User: The target is the transcriptional regulatory protein TdiR from Hyphomicrobiales.

Target sequence: MGDLRRTIAVVDDDASIRRSVGRLVNAYGFANIEYASAEAFLVRDPAVAIDCLVLDIDLGGISGIELQHRLKEAGVNLPVIFITALEDNRLRTEAEREGCIAYLRKPFAGSVLIAAIKKALGL

Starting nanobody, numbered sequentially: EVQLVESGGGLVQAGGSLRLFCAASGFISRSFLEAWLRQAPGKRREWVALIMRSGKPYYADSVKDRFTISRDNAKNTVSLQMNSLKPEDTAIYFCARIWPGLQLLWGQGTQVTVSS

Predicted structure:
């Protein structure tokens, strides 16, 4: 795809969340790609460029926090925005220590997510 | 140039077992992780199992407790032991390696066919 749109990857095991976030980012002019797990994201086609990652923490296998850590270890400079239903300040502290762009609790306002994405992309 | 070559596929009856192997030709380098994926006829390629550099494995729900991914560091090979095979496991199986910077390489695949 040779289009100029920035691509947002959404990693969440909840299909309704993936669909809702996808529709939202599309409405603001971003392309979106969905992954149901951290594992699926890790083995994705590398030809597909990704500019920002919207990442659920509780994924069932590799957690979102673990994925962020592994990306950092791999030298991947990919902005991460966490979304989570979990209420655990230790997780927020860890995510922020690793340098996430934002940490949003579900449910979150679409405008808050879009603002975080724009911040991640330097827009 | 590195190529990944899968082997060990074949025809097996339901309930049987197969062990797949993945070998790299050419330069051998440390990867970030190794994985097995599969693609059934008319379906999208899906991940099956992966193993982190630490040795920690992860499995898709559909194969958990039946499949085991292993790495032999001495031989620089990755294997997938598949037990209690079901007809729905029929697919082309691909191994993949991911390097720092998330560069991905996969092979041509090996066919696994599970008859009922």
């Amino acid at each position: 795809m040779g289009d100029l749109r920035r691509t947002i990857a959404v990693v969440d095991d909840d299909a309704s969340i993936r669909r809702s976030v996808g529709r939202l980012v599309n409405a603001y002019g971003f392309a979106n790609i969905e992954y149901a797990s951290a594992e699926a994201f890790l083995v994705r086609d590398p030809a597909v460029a990704i500019d920002c990652l919207v990442l659920d923490i509780d994924l069932g296998g590799i957690s979102g926090i673990e994925l962020q850590h592994r990306l950092k270890e791999a030298g991947v400079n990919l902005p991460v925005i966490f979304i989570t239903a979990l209420e655990d300040n230790r997780l927020r502290t860890e995510a922020e220590r690793e340098g996430c762009i934002a940490y949003l609790r579900k449910p979150f306002a679409g405008s808050v997510l879009i603002a975080a994405i724009k911040k991640a992309l330097g827009l | 140039e590195v190529q990944l070559v899968e082997s060990g596929g074949g025809l097996v009856q339901a309930g049987g077992s197969l062990r797949l192997f993945c070998a790299a030709s050419g330069f051998i380098s440390r990867s970030f992780l190794e994985a097995w994926l599969r693609q059934a006829p008319g379906k999208r390629r899906e991940w099956v199992a992966l193993i982190m550099r630490s040795g920690k494995p992860y499995y898709a729900d559909s194969v958990k407790d039946r499949f085991t991914i292993s790495r032999d560091n001495a031989k620089n090979t990755v294997s997938l032991q598949m037990n209690s095979l079901k007809p729905e496991d029929t697919a082309i199986y691909f191994c993949a390696r991911i390097w720092p910077g998330l560069q991905l390489l996969w092979g041509q695949g090996t066919q696994v066919t599970v008859s009922s």

Model: All structures and binding outcomes here are computed, not measured.

User: What is the predicted verdict on L33V: tighter, looser or the same binding?

Model: Looser. The binder's L33, in CDR1, rests against the target's helical L42, and with valine the complex cannot be modelled reliably. The shorter side chain may fall short of that hydrophobic partner. The starting design remains the template.

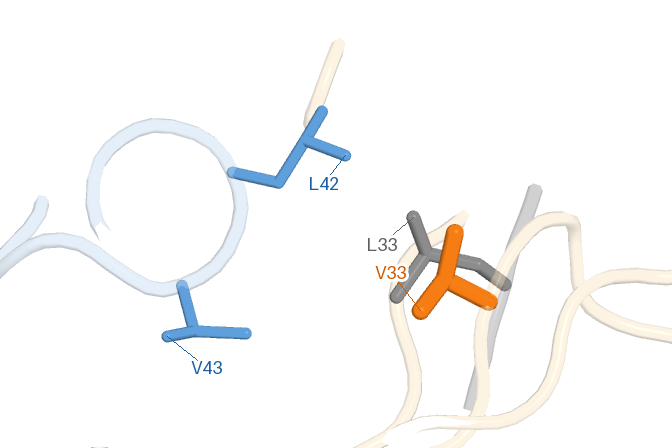
L33V beside target L42 and V43, with the old side chain gray, the new one orange and target residues blue. Dashes in these pictures mark polar contacts in a single prediction; a bond that most other predictions lack is treated as absent in the text.

User: Is it correct that Y58L is predicted to outperform the template?

Model: No, it is predicted to do far worse. The CDR2 tyrosine lies across target E39, G61 and I62, whereas the leucine variant finds no dependable docking. This patch probably needs the broad ring.

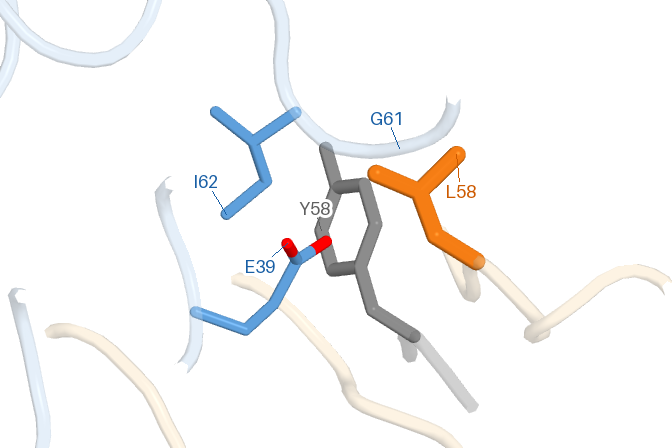
Y58L with target E39, G61 and I62.

User: Could you tell me how predicted binding shifts, if at all, with L33K and Y58R?

Model: It shifts sharply downward, leaving no trustworthy binding mode. Positive charges replace the side chains covering target L42 and I62. Either could be responsible, and acidic target E39 nearby evidently does not compensate.

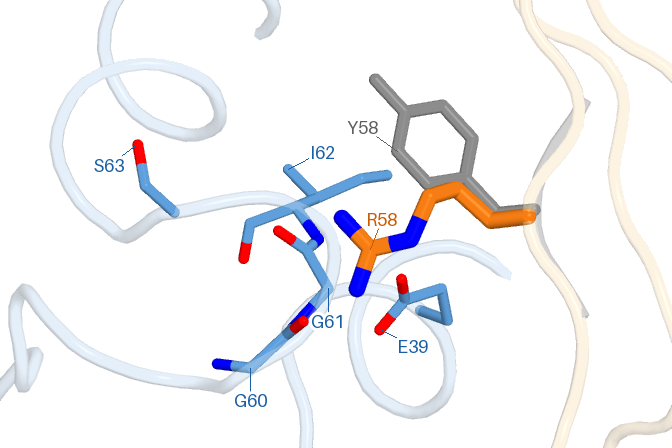
Y58R, overlaid on the earlier pose, with target E39, G61 and I62.

User: State how L104T alters the modelled interaction.

Model: It leaves it essentially unaltered, so the template stays. Threonine at this CDR3 position touches the target's loop residue P46 as leucine does, though binder L102 loses target L71. A smaller, more polar side chain seems tolerated.

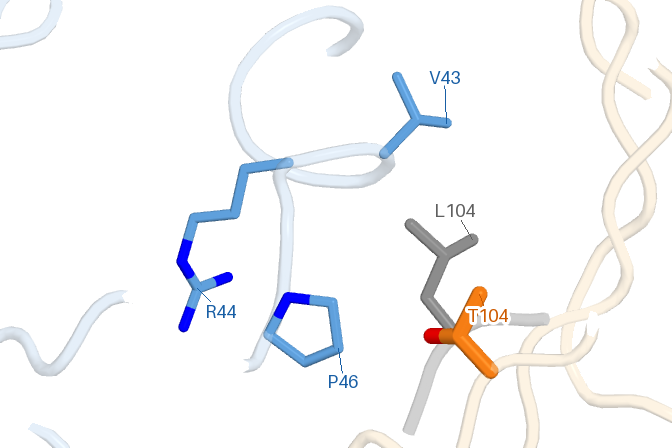
L104T with target V43, R44 and P46.

User: And the verdict on L104F?

Model: About the same predicted binding. The ring keeps target P46 and also reaches V43, while binder L102 again loses target L71. The extra bulk brings no net benefit and is not kept.

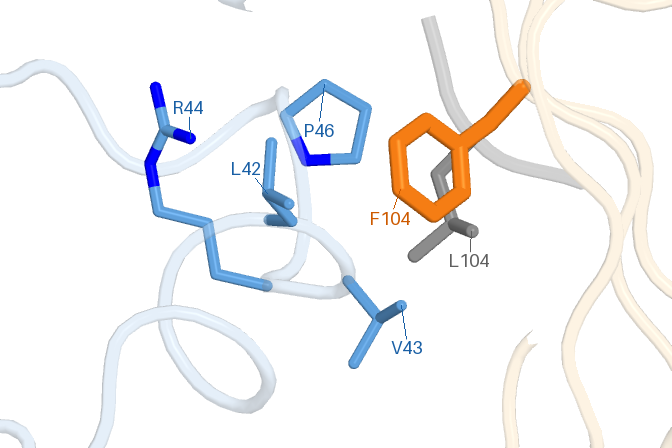
L104F with target V43, R44 and P46.

User: Does L104Y outperform the template in the predictions?

Model: No, it is on par. Tyrosine touches target V43 and P46 and hydrogen-bonds to R44 and the L42 backbone. Meanwhile, binder Y58 loses target G61 and binder L102 loses target L71, which may offset the new bonds. The template is unchanged.

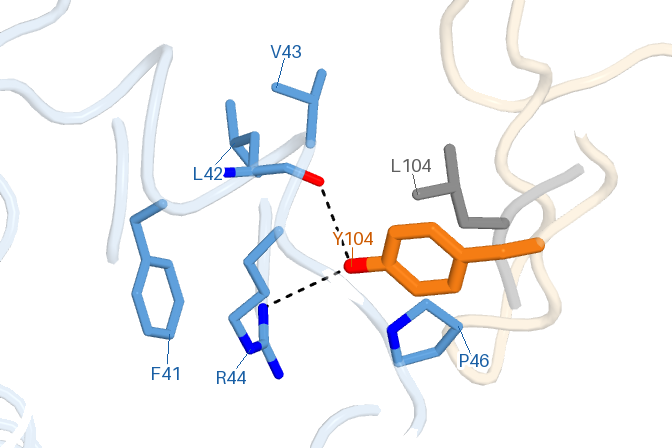
L104Y with target L42, V43, R44 and P46.

User: How does predicted binding shift with L33I and I98L?

Model: Downward, with no reliable placement on the target. In the template, binder L33 meets target L42, and I98 in CDR3 meets target V43. Both substitutions only change branching, so shape seems to matter, though their effects cannot be separated.

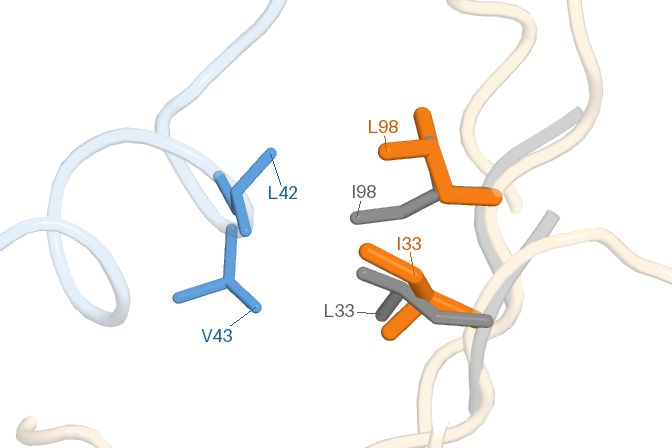
L33I and I98L, overlaid on the earlier pose, with target L42 and V43.

User: State what S54D does to the modelled interaction.

Model: It enhances it. The CDR2 serine has no lasting target contact, while aspartate forms a salt bridge with the target's helical R70. That charge pairing apparently outweighs binder Y58 losing target G61 and binder L102 losing target L71. This variant becomes the template.

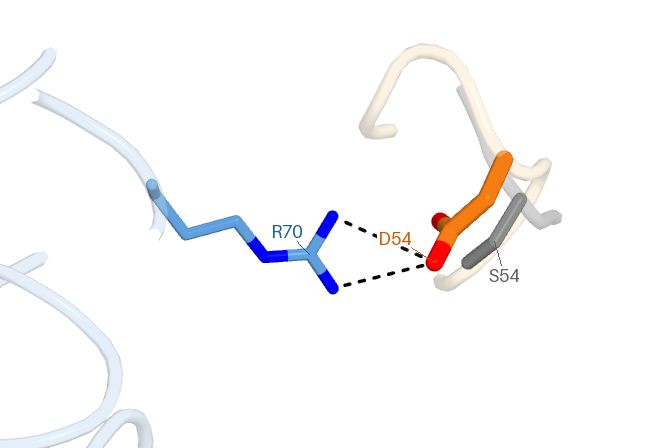
S54D with target R70.

User: Is L50F predicted to be tighter, looser or the same?

Model: Much looser. Binder L50, in CDR2, sits against target E39, and with phenylalanine the docking becomes uncertain. A rigid ring may be too bulky for this space.

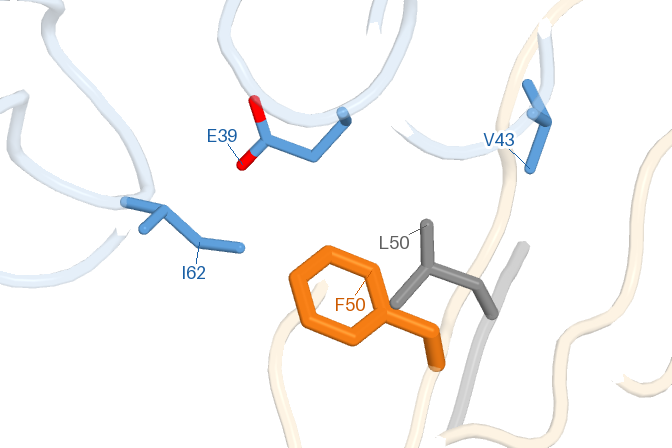
L50F with target E39, V43 and I62.

User: Is it correct that I98F with G101D is predicted to beat the template?

Model: No, performance is on par. Phenylalanine keeps isoleucine's contact with target V43. Further along CDR3, glycine only grazes target V76, and aspartate only grazes A74. Neither gains a substantial partner, and neither is kept.

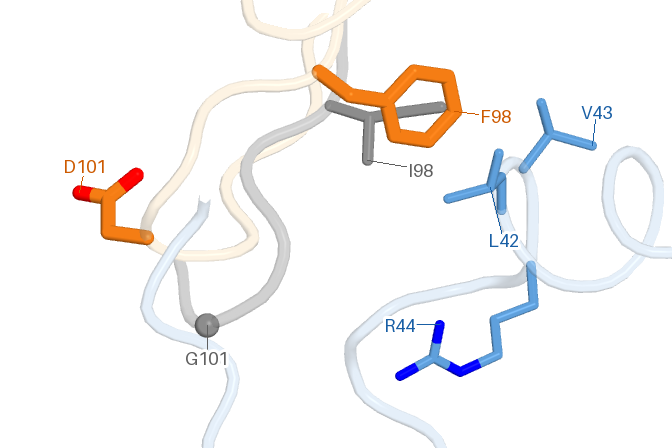
I98F and G101D with target L42, V43 and R44.

User: How does predicted binding shift, if at all, with F32Q and L50Y?

Model: Steeply downward, with no credible complex. Binder F32, in CDR1, covers target L42, R70 and A74, and glutamine removes its ring. Tyrosine at 50 may crowd target E39, as suspected for phenylalanine, so the cost of F32Q alone is unknown.

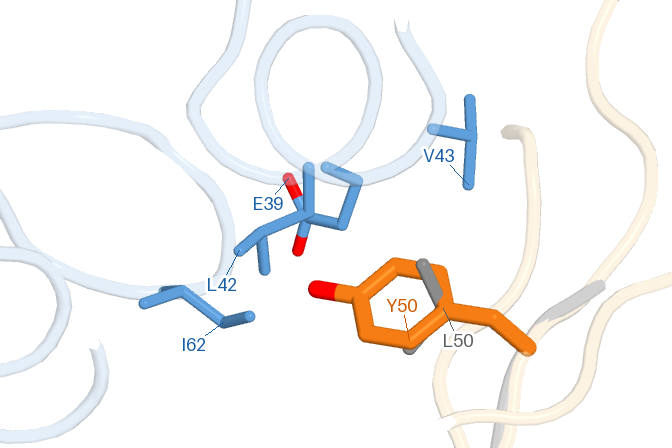
L50Y, overlaid on the earlier pose, with target E39, L42, V43 and I62.

User: State how M52F alters the modelled interaction.

Model: The interaction is enhanced. The CDR2 methionine touches only target R70, whereas phenylalanine also reaches L42 and I62, probably filling a hydrophobic gap. Binder K56 gains a salt bridge to target E66 and binder Y58 regains target G61, although framework W47 loses target A40. M52F joins S54D in the template.

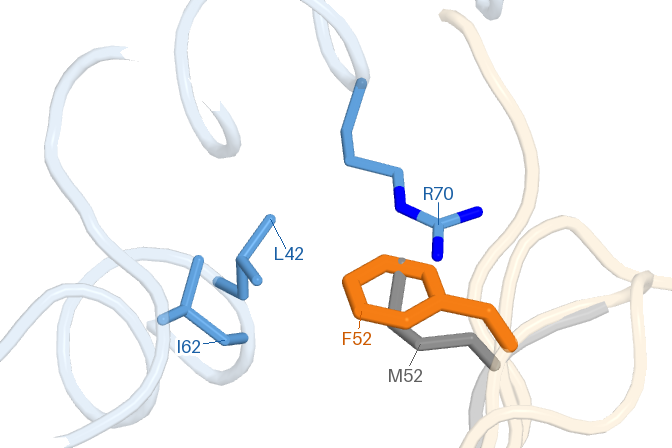
M52F with target L42, I62 and R70.

User: What is the predicted verdict on D54W with Y58K?

Model: Far looser, with no dependable docking. Tryptophan removes the salt bridge to target R70. Lysine removes the tyrosine that here covers target G61 and I62 and hydrogen-bonds to E66. Both losses plausibly contribute.

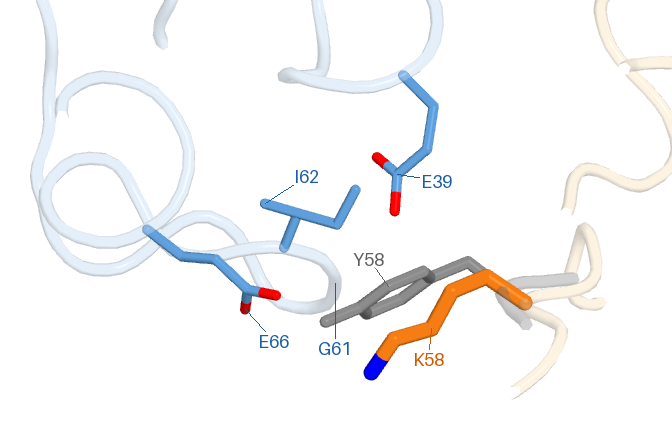
Y58K with target E39, G61, I62 and E66.

User: Is F52W with K56N predicted to outperform the template?

Model: No, it underperforms. Tryptophan retains target L42, I62 and R70 and adds a hydrogen bond to E66, but asparagine gives up lysine's salt bridge to E66, only brushing it and R70. Binder Y58 gains packing against target E66 and L102 against target L71, while binder F32 loses target L42. The lost charge pair may be the cost, but neither substitution is tested alone.

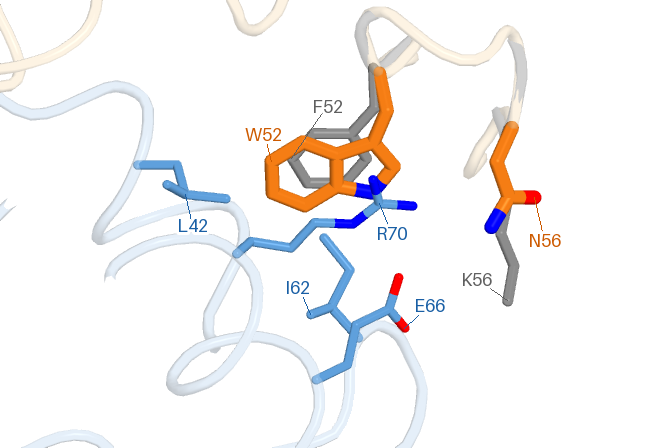
F52W and K56N with target L42, I62, E66 and R70.

User: Could you tell me how predicted binding shifts with I98V and P100R?

Model: It shifts upward. In CDR3, valine only skims target L42 and V43, loosening isoleucine's hold on V43. Where proline grazes target A74, arginine lies against it and hydrogen-bonds to the E73 backbone. Binder G101 also bonds backbone to backbone with A74, and binder W47 and L104 gain target A40 and V43 respectively, though binder F32 loses target L42. The pair may seat the loop better, and both enter the template.

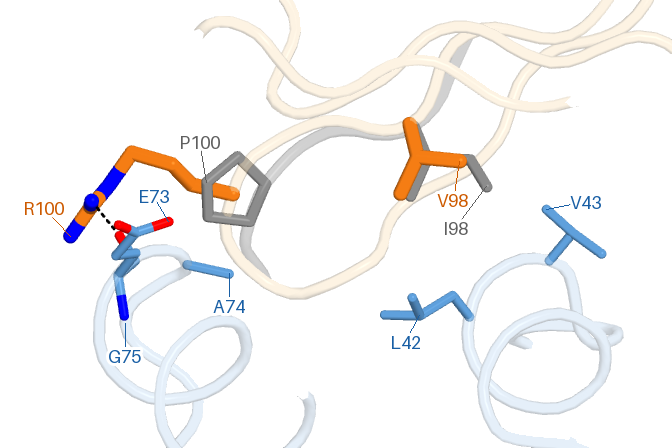
I98V and P100R with target L42, V43, E73 and A74.

User: State how R100I with L104F alters the modelled interaction.

Model: It is greatly diminished. Isoleucine still touches target A74 but loses the bond to the E73 backbone, and binder G101 loses its backbone bond to A74. Phenylalanine keeps target V43 and P46. Since L104F alone is neutral in an earlier template, R100I is the likelier cause.

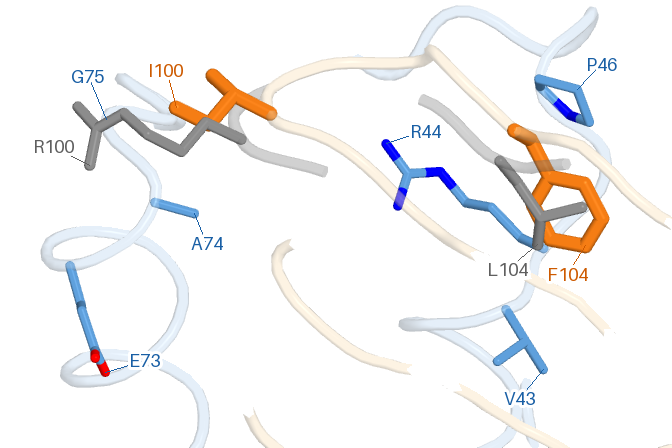
R100I and L104F with target V43, P46, E73 and A74.

User: And the verdict on P57Q with L104I?

Model: Tighter predicted binding, so both are kept. Neither proline nor glutamine at CDR2 position 57 holds a target contact, and isoleucine meets target V43 and P46 just as leucine does. The contacts do not explain the gain.

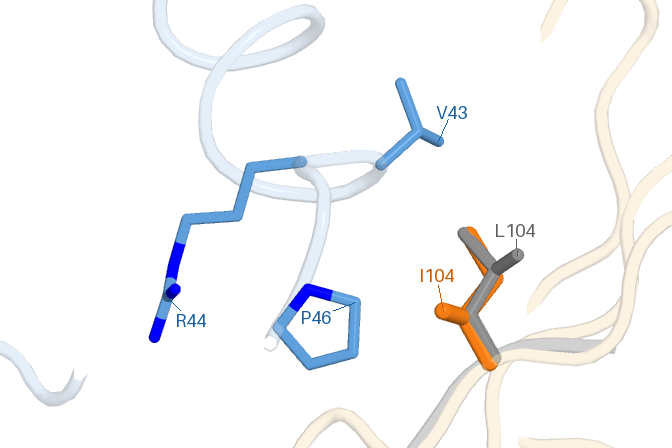
L104I with target V43, R44 and P46.

User: Which design is best overall, and what does this target want from a binder?

Model: The best carries M52F, S54D, P57Q, I98V, P100R and L104I, and is predicted to bind far better than the start.

Final sequence: EVQLVESGGGLVQAGGSLRLFCAASGFISRSFLEAWLRQAPGKRREWVALIFRDGKQYYADSVKDRFTISRDNAKNTVSLQMNSLKPEDTAIYFCARVWRGLQILWGQGTQVTVSS

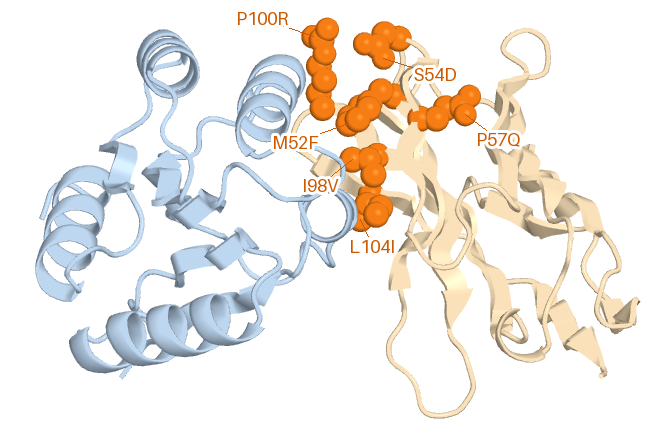
The final complex, with the target pale blue, the binder pale orange and side chains that differ from the start as orange spheres.

The predictions favor close-fitting nonpolar cover for the target's E39–V43 stretch and I62: leucines at binder positions 33 and 50, phenylalanine at 52 and tyrosine at 58. Framework L37 and W47, never varied, add contacts along that stretch, and W47 hydrogen-bonds to target S37. Target R70 suits aspartate at binder position 54, with binder F32 and F52 against it.

In CDR3, the predictions favor arginine at 100, alongside valine at 98, with the G101 backbone bonded to target A74 and L102 against target L71 and V76. Arginine's own bond to the E73 backbone is not evident in the final model. Position 104 accepts varied side chains, with isoleucine in the best design.

The predictions argue against shortening L33, putting rings at 50 or replacing Y58. On evidence from paired substitutions only, they also discourage giving up K56 or R100.